Designing a nanobody against a histidine phosphatase family protein

The target is a histidine phosphatase family protein from Eubacteriales: MENAITRLYLVRHCQSMGNLQNIFQGQHEYDVSPVGEQQLALLSLRFRNIHLDAIYSSPLQRAAKTAEAINVYHNLPITPLDDLMEIDVGELEAKPLGDLPALYPVLSRHWNETPQDCVFPGGESMRQVFERASSALRTILAESAGKTVLVASHGCLLRSMACALLYGTVGALPQVVLSGNTSVSEFEVSASGVRVVRMNDLSHLPPELLGDPHQYDLKK

The starting binder is a nanobody, numbered sequentially along its chain: QVQLVESGGGSVQPGESLRLSCQASGRIVSFLLMAWYRQAPGKQRELVARITNDDFKLYGDSAWGRFTISRDNTRNTVYLQMTSLNVEDTAVYYCNGDTDESGNPESEGSYWGRGTQVTVSS

This is the structural model for those sequences.
């Protein structure tokens, strides 16, 4: 099985009410938005004819519901993993994104320019998220040789997981962009290495269901 | 100073193999990332393969299934084993080493070799 290829899908959860309200959600629960429901219906159709062997998910409902939508035509067990939860944003939870450059200038600059240095007061650092994303990735891949597996999770978590997979170091986070809601990234992984099949693909969504790619730029 | 020196390039026929080597010399430097890039005439430089010091390997589309990157830290050397070569593989191949975590080949911690020509023609 040395050259068995694992096909790995990384999928960011659908739009939540927190995304609609332009806030950091962290590990708090926010309902799926009306746009999010439409995104899920299209995501279900995208995966209906794609073979899957396993689905892993963050336990946070916005991600779990995204995994459930993907699973509609597959009837697989969904394995929750706490390490797949979004970054804990601590005291920044529910603060309007537009206020953050003035209220948290150092955090905002790190978030925009050197995300590996970003630390959320009362929450997690991006380095801590990278560590648990890397651990989850290793666990999933160890169980997945020759299989097709899907991970449903969140913006910061999946950014770190992709960074670990592609670069192996947290310092490369600036090379990996945040993904949009329901974006699909696809990789082939083997003992020989990794190949990117696609990154942050949103082709299942019509233009009216796409988000603003600059929504989380924390600039004045 | 740190120098990266590529070797193993040359002319081959389609279907044949080549092994490129790149050795770092000069003062002791620990590369966190080492990579092979290539540039064909009239095209942009593209990543062929990258390897971390923990042996994580990433391949570009052109290399997947045909090329293997490896490194020997005791000899401070990175290799690219190329098989099933075709005419589209004709390019200058460059070795790159990155001493910081940035992953950015344009950073100050990034070092480049002068390149070695690979030509595939019948």

All the structures and effects on binding described here are computed predictions, not laboratory measurements.

We begin with R50->M, in the binder's CDR2, and predicted binding is much weaker. In the starting design, R50 donates a hydrogen bond to the backbone of target L166 and lies against target Y167, both in a helix. Methionine is long and flexible too, but its side chain cannot donate that bond, which may be why the model no longer settles on a reliable complex. The starting design remains our template, meaning the best design so far, on which each new one is built.

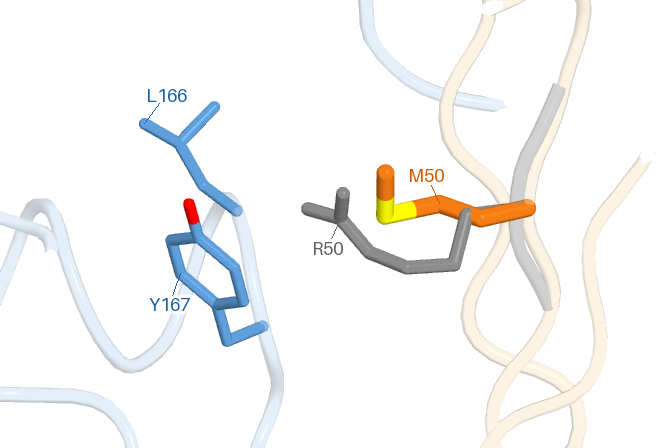
R50->M laid onto the template's pose near target L166 and Y167, with the old side chain in gray, the new one in orange and target residues in blue. Only one of the repeated predictions is pictured each time, with dashes for its possible hydrogen bonds; some don't hold up in repeat predictions, and the text doesn't count them.

Next comes N104->D, in the binder's CDR3. Predicted binding is essentially unchanged. The asparagine only grazes target Q175, and the aspartate does the same. So slight a contact seems indifferent to the added negative charge, and we keep N104.

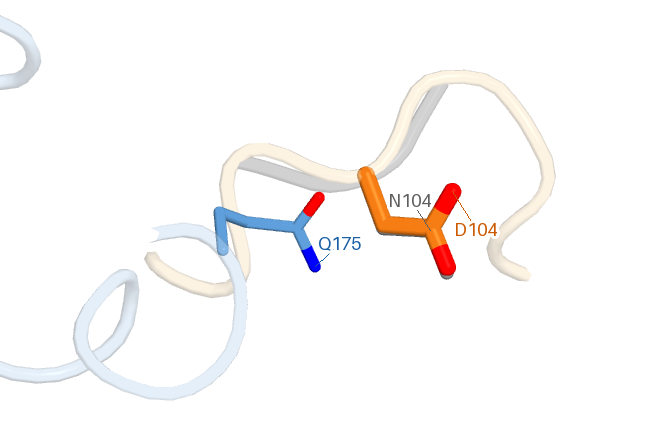
N104->D beside target Q175.

Back at binder position 50, R50->E is predicted to impair binding severely. The arginine offered a hydrogen bond donor and a positive charge to the backbone of target L166. Glutamate offers acceptors and a negative charge, a poor match for a backbone carbonyl oxygen. No dependable pose emerges, and the mutation is dropped.

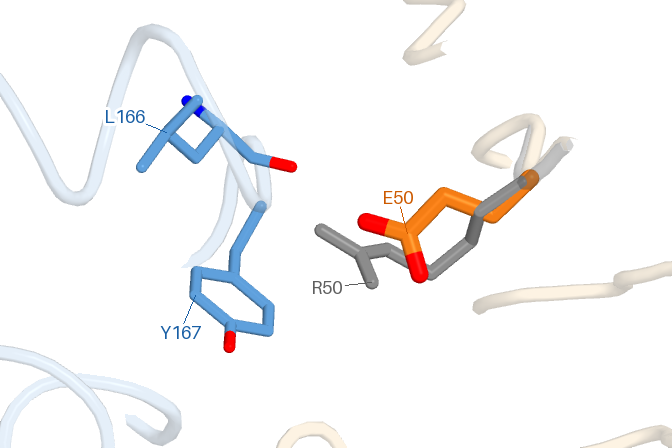
R50->E placed on the template's pose, with target L166 and Y167.

Now we combine Y59->H in the binder's CDR2 with S102->D and G103->N in CDR3. Together they make predicted binding far weaker. In the template, Y59 hydrogen bonds to the backbone of target S192, rests on G193, and pairs backbone to backbone with V194 in a target strand. Binder S102 and G103 only skim the target around A172 and Q175. The new design cannot be placed with confidence. The tyrosine had the most to lose, but we cannot divide the blame among mutations made together, and none is kept.

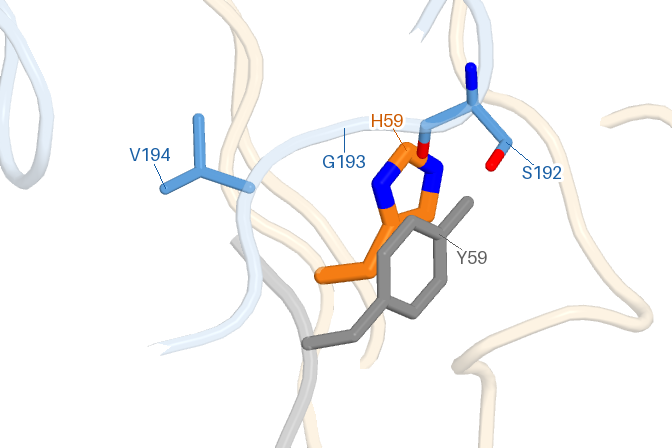
Y59->H with target S192, G193 and V194.

With R50->G, the binder's predicted binding is again much weaker. Glycine leaves no side chain to reach the backbone of target L166 or to cover Y167, and it makes the binder's own backbone more flexible. Either could explain why the pose becomes uncertain. The template stands.

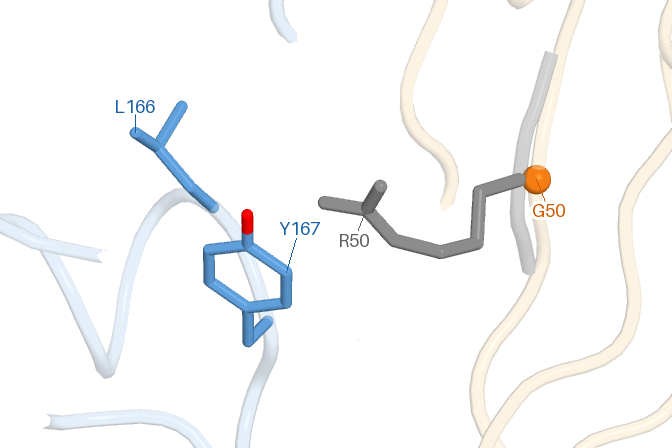
R50->G overlaid on the template's pose next to target L166 and Y167.

What about R50->K? This mutation is predicted to impair binding, though less drastically than the earlier replacements. Lysine keeps the binder's positive charge and can donate hydrogen bonds, yet it gives no trustworthy pose either. Charge alone is apparently not enough. Arginine's longer reach and flat guanidinium group may be what let it bond to target L166 while lying against Y167, and we retain it.

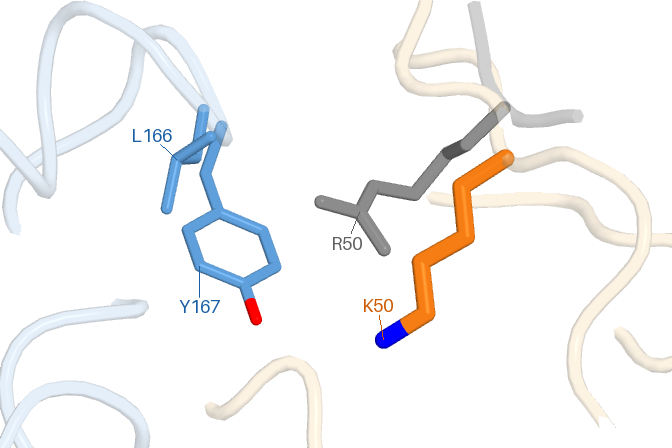
R50->K alongside target L166 and Y167.

Then we change the binder's tyrosine on its own, Y59->S, and predicted binding is weaker. Serine has a hydroxyl, but is probably too short to reach the backbone of target S192, and it has no ring to lay over G193. Backbone pairing with target V194 is possible in principle for serine too, yet the model is unsure where this binder sits. That suggests the large side chain helps hold the pairing in place, so Y59 stays.

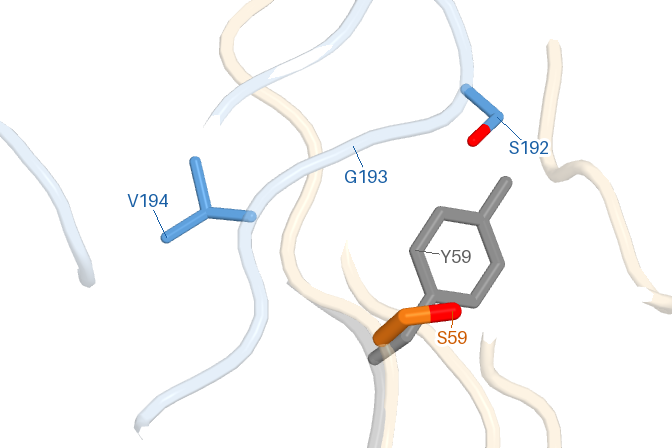
Y59->S with target S192, G193 and V194.

The mutation F56->V, in the binder's CDR2, is predicted to improve binding greatly. For all its size, the phenylalanine made only glancing contact with target A164, L165 and G168. The valine sits against target Y167, the residue that binder R50 also touches. A compact, branched hydrophobic group seems to fit beside this ring better than a bulky aromatic one. Elsewhere, binder E101 loses its backbone hydrogen bond with target A172, evidently an affordable loss. This design becomes the template.

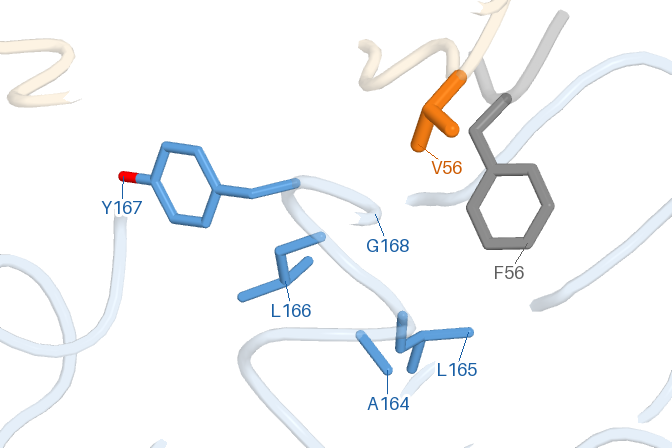
F56->V with the target stretch from A164 to G168, including Y167.

On this new template we try R50->A, and predicted binding falls sharply. Alanine's methyl group can neither bond to the backbone of target L166 nor reach far across Y167, and no reliable complex is found. Even with V56 now on that tyrosine, the binder appears to depend on its arginine, which we keep.

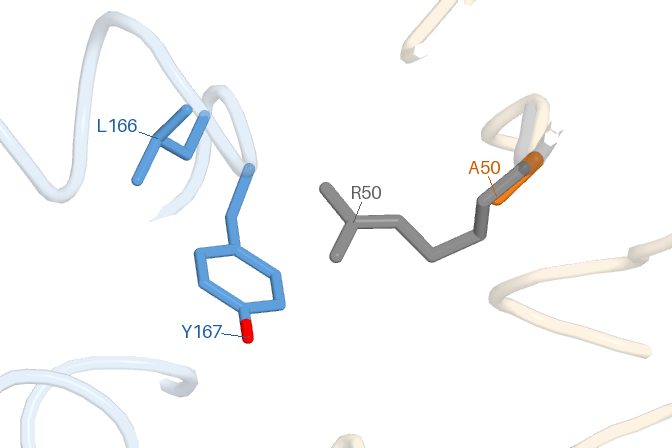
R50->A superimposed on the template's pose, near target L166 and Y167.

Turning to the binder's CDR3, G103->M gives stronger predicted binding. The glycine hardly met the target, just brushing Q175. Methionine extends to target Y167 and to T169 in the adjoining loop. Its flexible, nonpolar side chain probably covers surface that glycine left open, so Y167 is now approached from both CDR2 and CDR3. We carry M103 forward in the template.

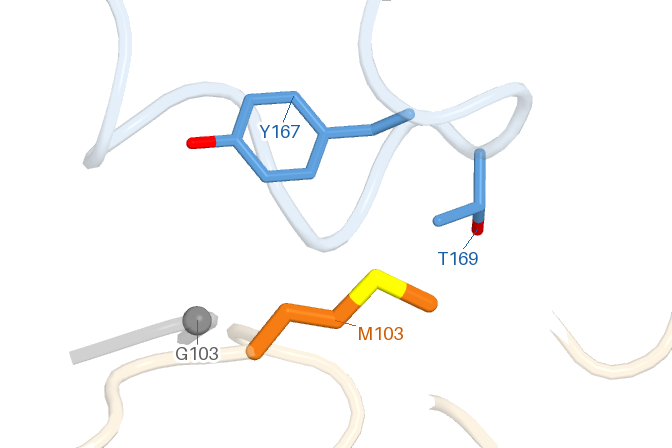
G103->M with target Y167 and T169.

Nearby in the binder, E101->G is predicted to impair binding. The glutamate hydrogen bonded to the backbone of target G171 and packed against that residue, whereas glycine comes only faintly into contact with Y167 and Q175. Binder M103 also loses its contact with target T169. One reading is that glycine both removes a tether and loosens the loop that presents the methionine. E101 is retained.

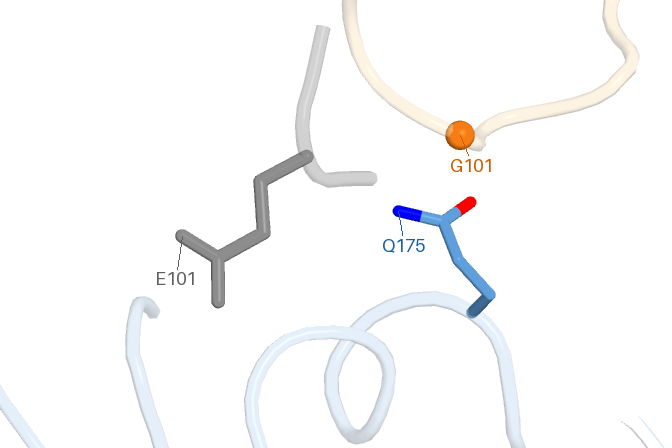
E101->G near target Q175, with the old binder laid onto the new pose.

We revisit N104->D in the current template, and predicted binding stays about the same. By now binder N104 packs against target Q175, while the aspartate only just reaches it. Loosening that contact has little apparent cost, which suggests it contributes little. The template keeps its asparagine.

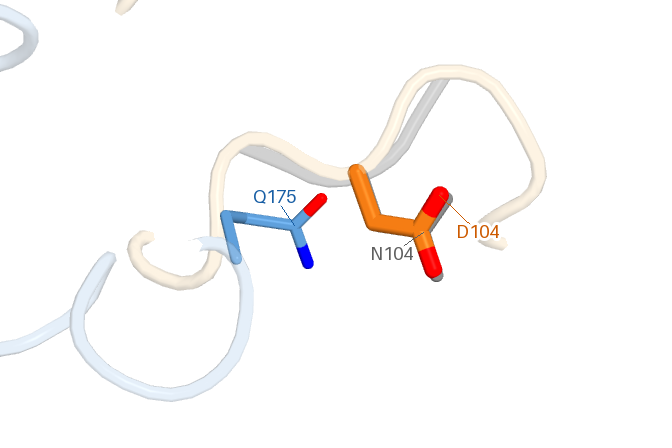
N104->D next to target Q175.

For R50->T, the prediction is much weaker binding. Threonine can donate a hydrogen bond, but from a short, branched side chain that is unlikely to span the gap from the binder to target L166 or to replace the packing on Y167. Once again the pose is left unresolved, and the arginine stays.

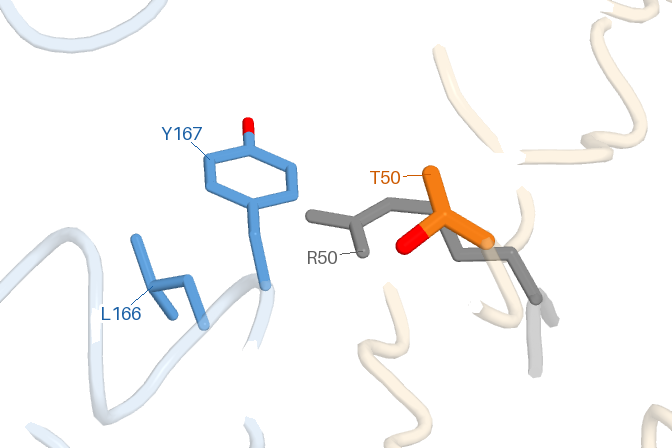
R50->T with target L166 and Y167.

Further along the binder's CDR2, L58->P is predicted to impair binding heavily. The leucine rests on target V194 and lies between binder K57 and Y59, which both form backbone hydrogen bonds with that same valine. Proline restricts the backbone and lacks an amide hydrogen, so it plausibly distorts the very segment that pairs with the target strand. The model finds no convincing placement, and we discard the mutation.

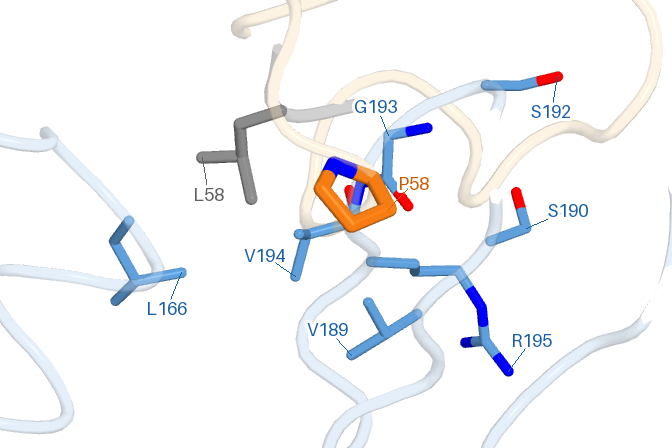
L58->P laid onto the template's pose, with target L166 and residues from V189 to R195, including V194.

The next design combines I28->L in the binder's CDR1 with D98->V and S102->R in CDR3. Predicted binding is stronger. Positions 28 and 98 have no lasting contact with the target before or after. At 102, serine merely skimmed target G171, A172 and Q175, while arginine packs against P174 and makes a backbone hydrogen bond with Q175. Meanwhile, binder W64 stops packing on target I5, and binder E101 on target G171. The arginine is the most visible explanation for the gain, but it is not tested alone, and the other mutations could act through the shape of the loops. All three enter the template.

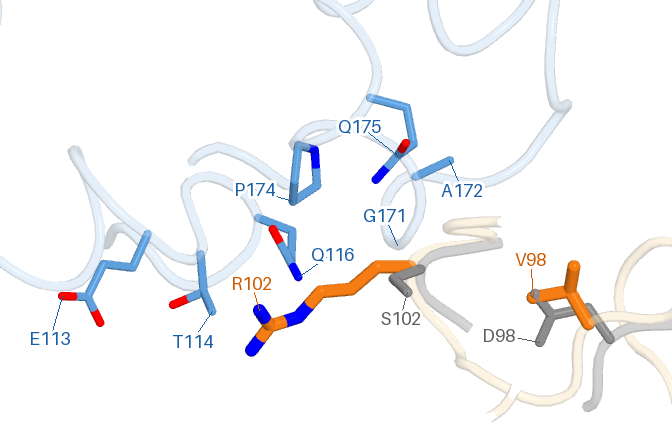
S102->R and D98->V, with nearby target residues including G171, A172, P174 and Q175.

Another combination puts V56->R and L58->F in the binder's CDR2 and N104->T in CDR3, and predicted binding is far weaker. Where valine sat on target Y167, arginine sits on G168, and binder T52 loses its own contact with Y167. The phenylalanine at 58 touches more than the leucine did, adding target L166 and V196 to V194. The threonine at 104 retains only a light touch on target Q175. Losing the packing around Y167 is a plausible cause, perhaps with the larger side chains displacing CDR2, but no mutation is isolated here. Touching more residues does not by itself make a better design, and the template is unchanged.

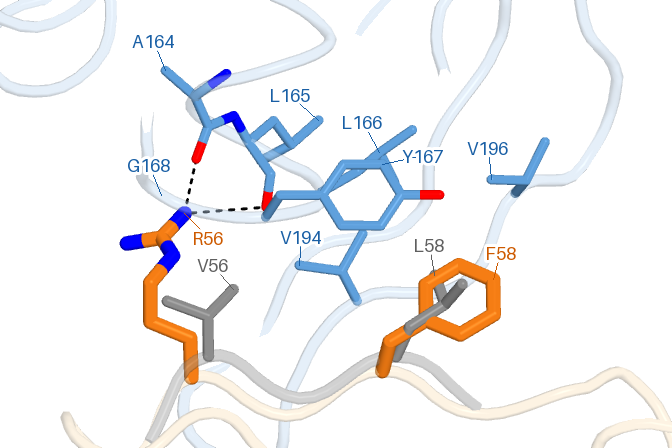
L58->F and V56->R, with target residues including L166, Y167, G168, V194 and V196.

With L58->V alone, predicted binding hardly moves. The binder's leucine packed against target V194, and the valine packs against target L166 instead. One modest hydrophobic contact seems to stand in for another, and valine, unlike proline, is comfortable in an extended backbone. With nothing gained, we keep L58.

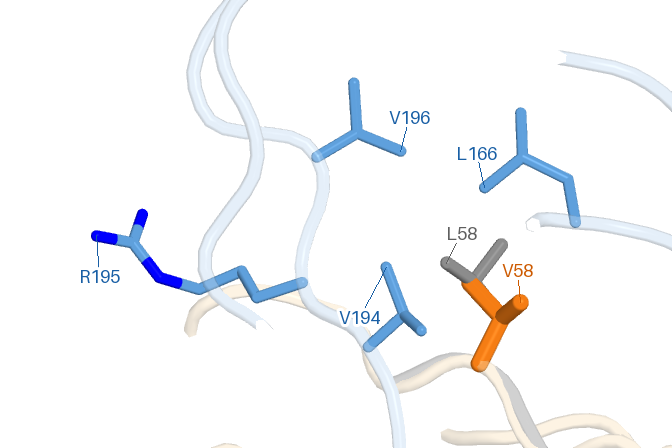
L58->V with target L166, V194, R195 and V196.

The best design overall therefore carries I28->L, D98->V and S102->R on top of F56->V and G103->M. Its predicted binding is much stronger than that of the starting nanobody, and its interface is modelled with confidence.

Here is its sequence: QVQLVESGGGSVQPGESLRLSCQASGRLVSFLLMAWYRQAPGKQRELVARITNDDVKLYGDSAWGRFTISRDNTRNTVYLQMTSLNVEDTAVYYCNGVTDERMNPESEGSYWGRGTQVTVSS

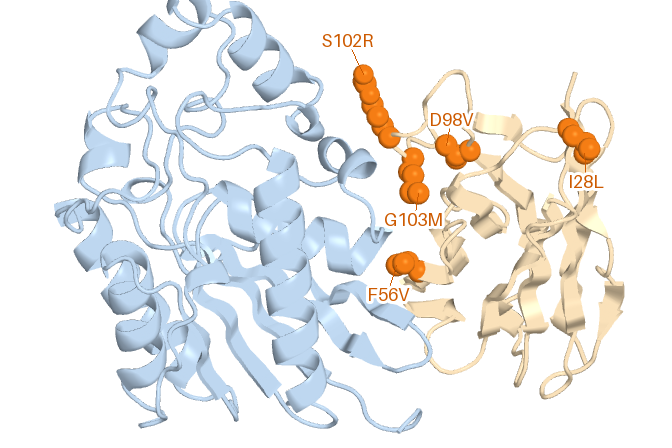
The whole final complex, with the target in pale blue, the binder in pale orange and side chains that differ from the start as orange spheres.

So what does this target want from a binder? The predictions favor close packing around target Y167, supplied by binder R50, T52, V56 and M103. Position 50 calls for arginine, which also bonds to the backbone of target L166. Every replacement tried weakens predicted binding, lysine included. Position 56 does best with the compact, hydrophobic valine, and 103 with a flexible, nonpolar methionine that also reaches target T169 and A172.

The predictions also favor an intact pairing between the backbone of binder K57 and Y59 and that of target V194, with tyrosine at 59 covering target G193 and a moderate aliphatic side chain, leucine or valine, at 58. Beside them, the binder's framework contributes D61, in a salt bridge with target R195, and W64, which hydrogen bonds to target E188 and lies over G193, V194 and R195, though neither is tested by mutation. In CDR3, glutamate is preferred to glycine at 101, arginine at 102 meets target P174 and Q175 as part of a favorable combination, and 104 accepts asparagine or aspartate. What the predictions advise against is replacing R50, shrinking Y59, stripping the side chain from E101, putting proline at 58, or adding bulk at 56 and 58 at the expense of packing on target Y167.